# Mutations in a minibinder against a Streptomyces DUF6197 family protein

The target is a DUF6197 family protein from Streptomyces.

Target sequence: MSETADILRYAARIISERGLHTGPHFAHADGSLDICAAIYLAAYGKQPAEFETDEDYSTTLIELSYEARQAIKALSASLPTEPPTVESAPGYEEPSHLEHVSRWASTGQFPDEQPPTAAEVTDHLVRTADALDSPPQSLAA

Starting binder sequence: MVRRLIMRVAKLHDRYAPGSSRLRQMIEDSARAFDAGGDDDVIIEALFETLDLVMRVKRAAEQ

Computed backbone of the complex, before any changes:
Amino acid sequence: MSETADILRYAARIISERGLHTGPHFAHADGSLDICAAIYLAAYGKQPAEFETDEDYSTTLIELSYEARQAIKALSASLPTEPPTVESAPGYEEPSHLEHVSRWASTGQFPDEQPPTAAEVTDHLVRTADALDSPPQSLAA
Amino acid sequence: MVRRLIMRVAKLHDRYAPGSSRLRQMIEDSARAFDAGGDDDVIIEALFETLDLVMRVKRAAEQ
């Protein structure tokens, strides 16, 4: 709960300082990071060198990591679009929150739109964190 | 998701540490635990350790 919000805010600060990477893999030699790599760094204080070179390892590491996975899932849920599905085995598909968030931050939500700016991404991270810290008003359910 | 992660760690083992029968056995143990309805968190922690060891092999080979 509050740890997820803290992670998202720290990820926003990381992106503000380092830049948002929107190209291949999870990190660039210029210091910029994919949004999911920034969330992983915020959660664990580590940036493996393979974030620049090995997408399979990087995706697997991030998804194995509980705190990063929870933060990515929360951010994915805050987007207006549905997460894309990926094939987990022949004939089985499951949503990918990591792909949802990474694609949003790098290509945008609509085919004719520009990708979001780093400032728009960081603003969204902070708003998601704020929503997590402000419990929804109780509804007569 | 646990099944997908098992398959991904297996792929990375085949890529980076194919000669290690110990790491292959660790992956097979995770698959058996999953098929037997084992605790997801326990399986994920084991996969995390397995991946760490795979990457140690990769990085040692690069030195």

All structures and changes in binding described here come from computation, not from experiment.

## The helical face around target Y57 and L64

The first mutant combines L51D and M55Y in the binder's third helix and is predicted to be severely damaging, so the starting sequence remains the working design. Binder L51 originally lies against target Y57, T60, L61 and L64, while M55 meets target E50 and Y57. The mutant cannot be placed reliably on the target. Burying a carboxylate on this largely nonpolar patch is a plausible cause, although the tyrosine may contribute.

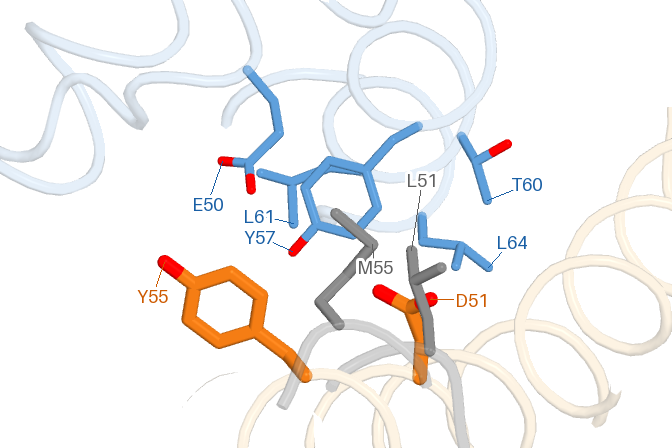
L51D and M55Y beside target E50, Y57, T60, L61 and L64, with old side chains gray, new ones orange and target residues blue. Dashes in these pictures mark polar contacts in a single prediction; the text goes by what most predictions agree on, which may be fewer bonds.

R3E with L12N, both in the first helix, is predicted to be damaging. Binder position 3 keeps its contact with target A89, but N12 only grazes target D56, Y57 and T60, which leucine covered. Binder R8 and R15 also lose their salt bridges to target D56, with R8 turning to target E63. The smaller, polar asparagine probably fills this site poorly.

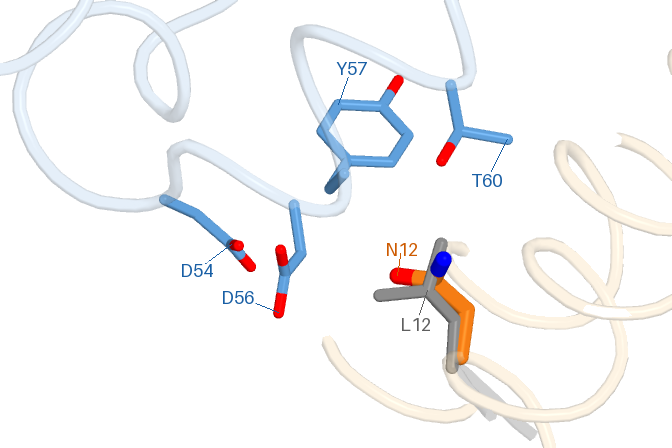
L12N with target D54, D56, Y57 and T60.

Pairing L51A with K58R carries a large predicted penalty. Binder R58 preserves the lysine's salt bridge to target E50, whereas A51 retains only a faint contact with target L64. Binder F48 now reaches that leucine, and R8 loses target D56. Lost packing at position 51 is the likelier explanation.

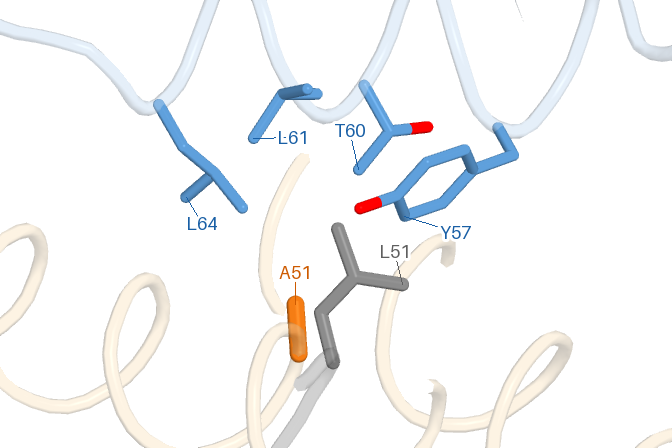
L51A facing target Y57, T60, L61 and L64.

## The binder's N-terminus and third helix

Introducing M1F and I44F is expected to be damaging. At the binder's N-terminus, phenylalanine keeps methionine's contact with target R69 and backbone hydrogen bond to target E94, and adds target E63. In the third helix, F44 rests on target R69 instead of L64, which binder L51 also releases. Leaving that nonpolar side chain less covered may outweigh the added contacts.

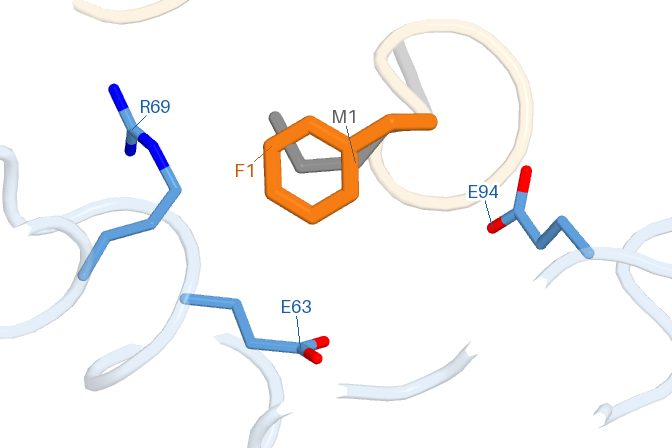
M1F near target E63, R69 and E94.

For L5F with M55Y, the prediction is severe damage. Binder F5 retains target L64 and gains E63, while Y55 keeps both of methionine's partners and adds a hydrogen bond to target E50. Only the bridge from binder R8 to target D56 disappears, so the contacts do not readily explain so large a decline.

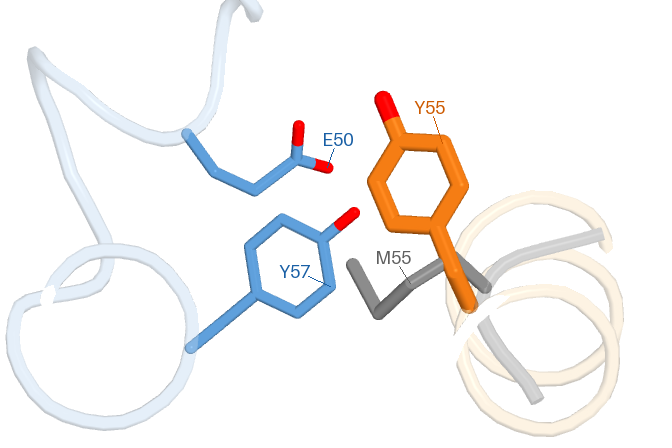
M55Y alongside target E50 and Y57.

The M1L and F48P mutant is predicted to be damaging. Binder L1 reproduces methionine's contacts, but P48 gives up phenylalanine's packing on target L61 and scarcely reaches L64. Proline lacks a backbone amide hydrogen and may distort the third helix, which carries much of the interface.

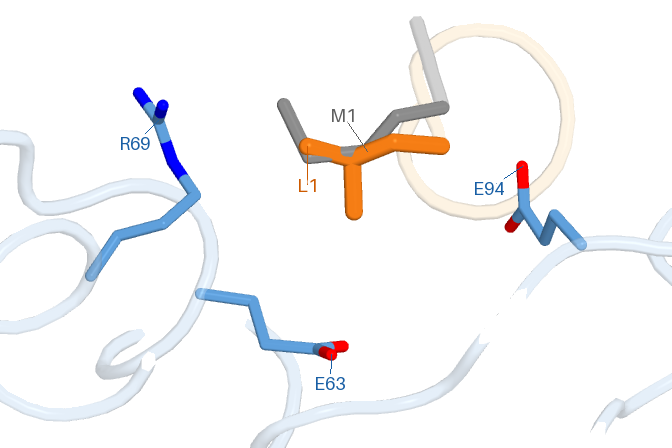
M1L with target E63, R69 and E94.

## The acidic residues E50, D54 and D56 of the target

D52A together with R59Y is predicted to be advantageous, and this mutant becomes the working design. Binder position 52 has no lasting target contact in either form. At position 59, a salt bridge to target E50 gives way to a hydrogen bond and packing against the same glutamate, while binder R8 switches from target D56 to E63. Tyrosine may suit E50 by offering both a hydroxyl and a broad ring, though alanine could also help by stabilizing the helix.

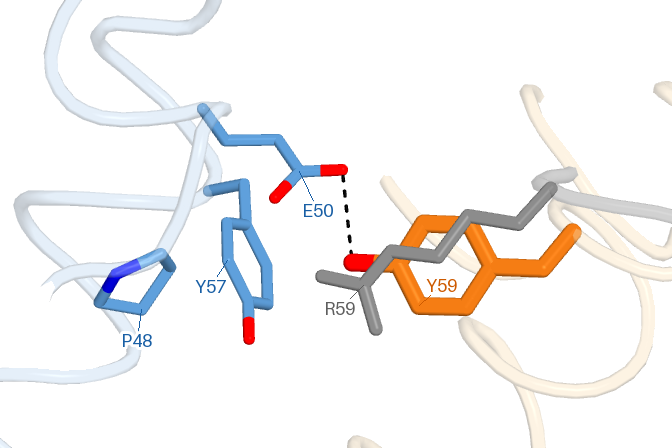
R59Y among target P48, E50 and Y57.

Against this new working design, R15I with Y59M is computed to be highly damaging. Binder R15 bridged target D54 and D56, and Y59 engaged target E50, but neither replacement holds a steady contact. Isoleucine and methionine cannot donate side-chain hydrogen bonds to carboxylates, so either loss could matter.

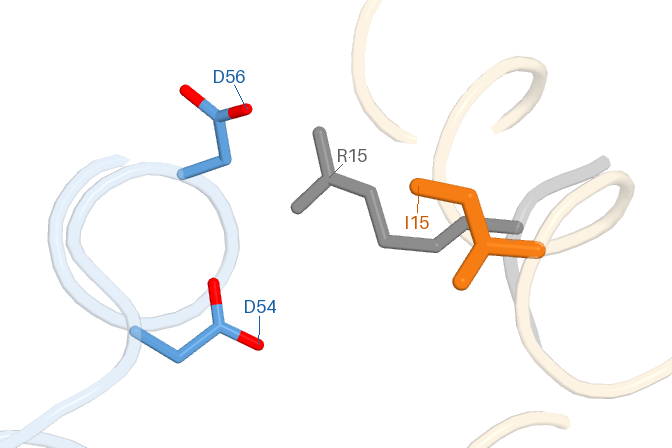
R15I opposite target D54 and D56.

M1Y combined with R8Y is predicted to do severe damage. Binder M1 contacted target R69 and E94, and R8 formed a salt bridge with target E63. With two tyrosines, no dependable binding arrangement emerges, and the effects of added bulk and lost charge cannot be separated.

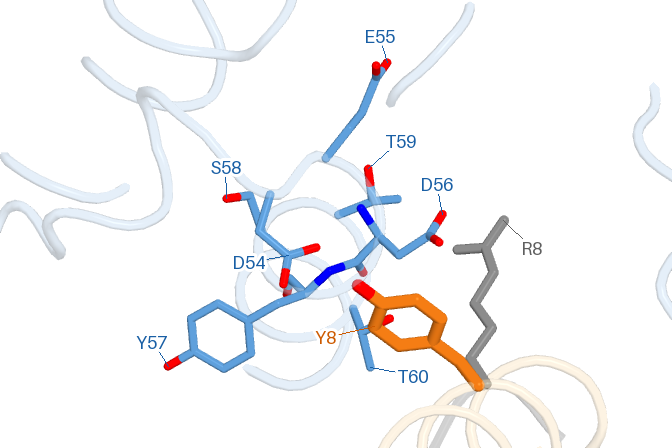
R8Y, overlaid on the working design's pose, beside target residues D54 through T60.

## Binder position 48 and the target leucines

A strongly damaging effect is predicted for F48Y with M55E. Binder Y48 keeps target L61 and adds L64. E55 still lies on target Y57, but places a negative charge close to target E50. Binder Y59 loses its hold on E50, and K11 loses its salt bridge to target D56. Repulsion between the glutamates is a reasonable interpretation.

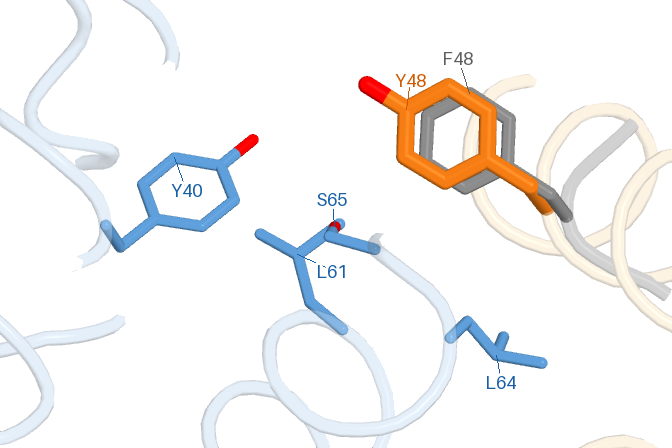
F48Y with target Y40, L61, L64 and S65.

The combination of F34Y and F48K is predicted to be advantageous and is carried forward as the working design. Binder position 34, in the second helix, makes no steady target contact before or after. K48 lies on target L64 where phenylalanine lay on L61. Lysine can pack through its methylene groups while leaving its charge in water, but this exchange does not clearly explain the gain, and Y34 may act within the binder.

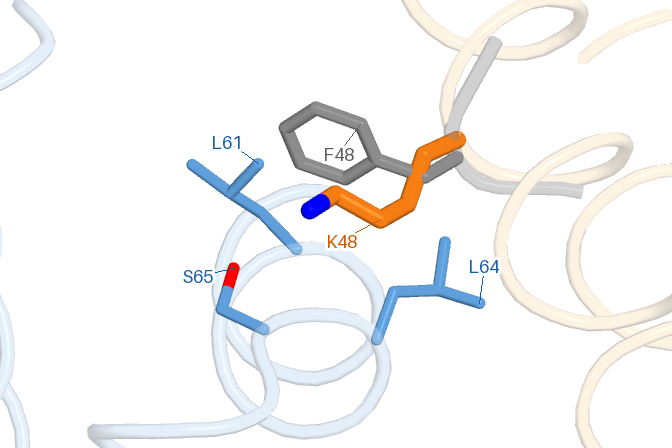
F48K beside target L61, L64 and S65.

Restoring phenylalanine through K48F, along with L12A, is predicted to be very damaging. Binder F48 touches both target L61 and L64, and R8 gains contact with target T60. A12, however, loses all of leucine's packing on target D56, Y57 and T60. This resembles the L12N mutant and suggests that position 12 needs more bulk, although removing K48 may add to the cost.

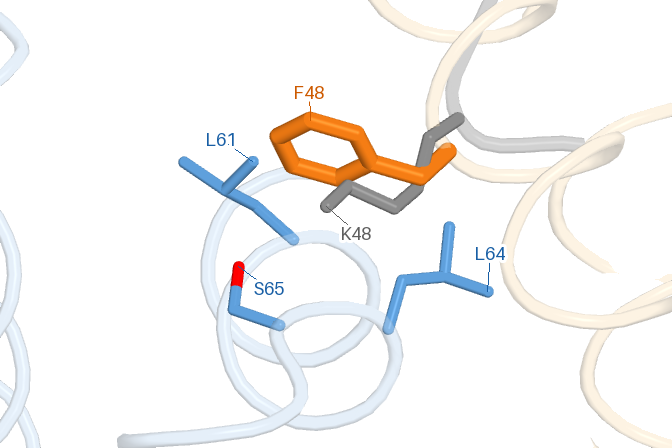
K48F against target L61, L64 and S65.

## The binder's first helix along target D56 and T60

L12F with Y16I also brings a large predicted loss. Binder F12 contacts only target Y57, I16 gives up tyrosine's hydrogen bond to target D54, and K11 no longer bridges to target D56. The ring may fit less well than leucine, but the missing hydroxyl at position 16 is an equally credible cause.

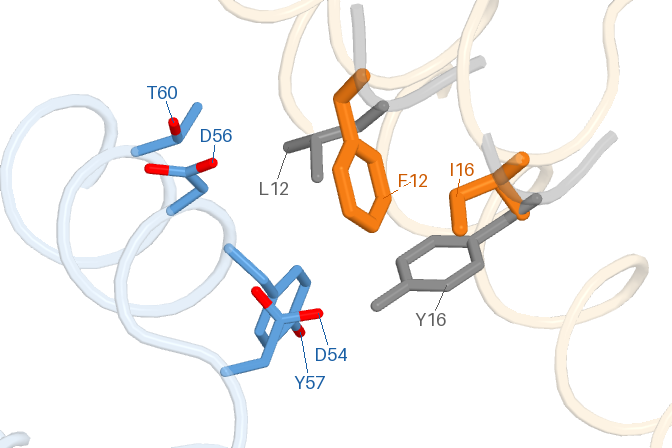
L12F and Y16I with target D54, D56, Y57 and T60.

R8L and Y34A together are expected to be damaging. In the working design, binder R8 only brushes target D56, T59 and T60. Leucine settles on T60 and binder K11 packs against D56, but the R4 salt bridge to target E94 and the I44 contact with target L64 are lost. Position 34 stays clear of the target, so shortening it could act indirectly through the binder's fold.

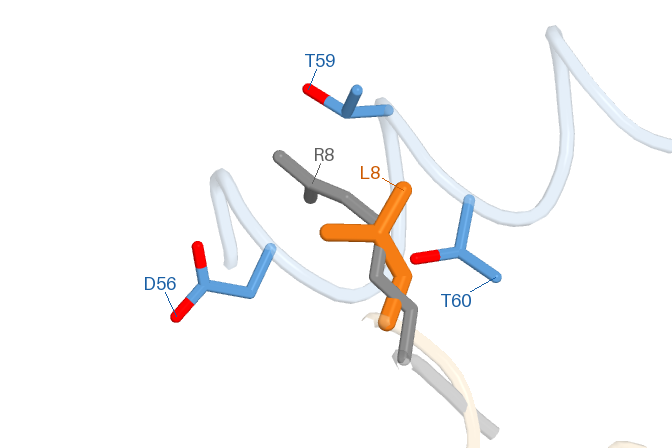
R8L near target D56, T59 and T60.

The predictions find R8Q with R56E advantageous, making it the working design. Like leucine, binder Q8 rests on target T60 and K11 packs on target D56, but the losses seen in the preceding mutant do not recur. Binder position 56 has no steady target contact as either residue. Glutamine may suit these polar surroundings, although its contribution cannot be separated from that of the charge reversal.

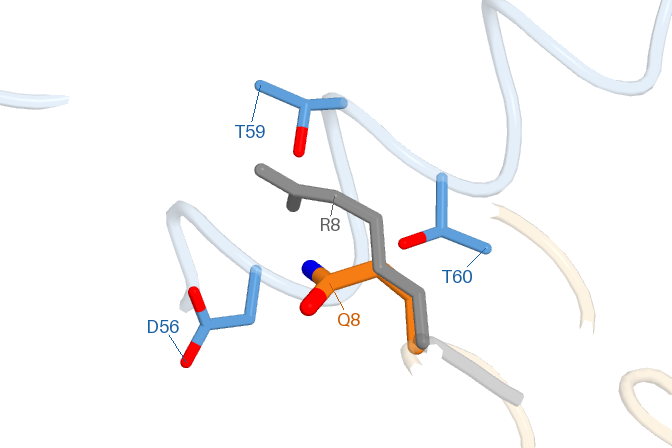
R8Q near target D56, T59 and T60.

## Contacts with target E94, E50 and L61

M1F, now paired with the reversion Y59R, is predicted to be severely damaging. Binder F1 again adds target E63 to methionine's contacts. R59 recovers its salt bridge to target E50 but loses tyrosine's packing there. The result is consistent with a preference for Y59, although the earlier mutant containing F1 also fared worse.

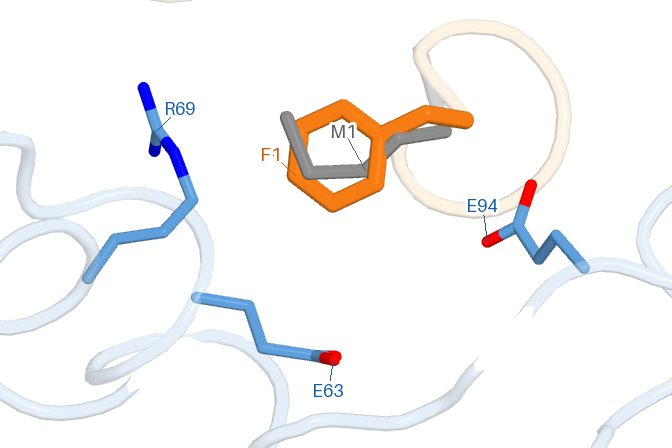
M1F with target E63, R69 and E94.

Substantial damage is predicted for L47A with L51H. Binder A47 hardly reaches target L64, on which leucine packed. L51 contacts target Y57 and L61 in the working design, and H51 adds T60, L64 and a hydrogen bond to the backbone of Y57. Meanwhile, binder Q8 and K11 lose their packing on target T60 and D56. Histidine's extra contacts may not repay the burial of a polar ring and the loss of leucine at position 47.

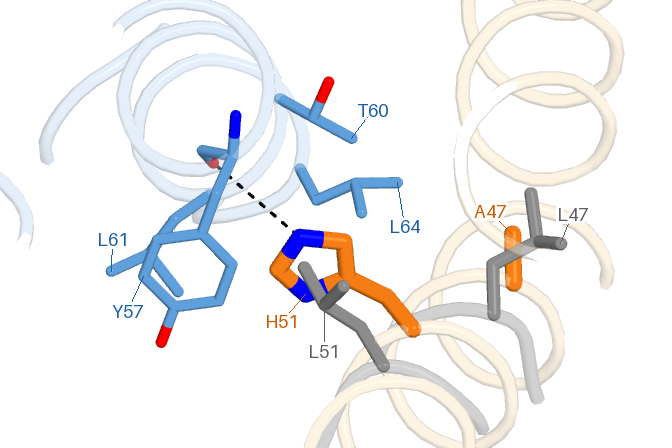
L47A and L51H facing target Y57, T60, L61 and L64.

## What the target favors in a binder

The best design carries R8Q, F34Y, F48K, D52A, R56E and R59Y. It is predicted to bind far better than the starting sequence, with a confidently modelled interface.

Its sequence is: MVRRLIMQVAKLHDRYAPGSSRLRQMIEDSARAYDAGGDDDVIIEALKETLALVMEVKYAAEQ

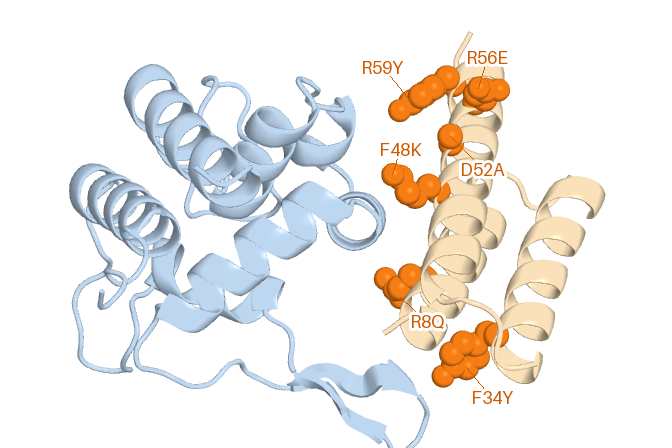
The final complex, with the target pale blue, the binder pale orange and side chains that differ from the start as orange spheres.

The predictions favor an aliphatic center, with binder L5, I44 and L47 on target L64, L51 on Y57 and L61, L12 on D56, Y57 and T60, and M55 on E50 and Y57. Every mutant that replaces one of these residues fares worse, though mutations always come in pairs and individual requirements remain inferences.

Around this center, the target's carboxylates appear to want cations and hydrogen-bond donors. Binder K11, R15 and Y16 serve target D54 and D56, while K58 and Y59 serve E50. At the other end, binder R4 bridges target E63 and E94, and M1 meets R69 and E94. Positions 8 and 48 are more adaptable, holding glutamine and lysine in the best design.

The predictions argue against shrinking the central leucines or making them polar, placing an acid near target E50, putting proline in the third helix, and replacing donors beside the carboxylates with hydrophobic residues. Larger rings warrant caution too, since several add contacts in mutants that are nevertheless predicted to bind less well.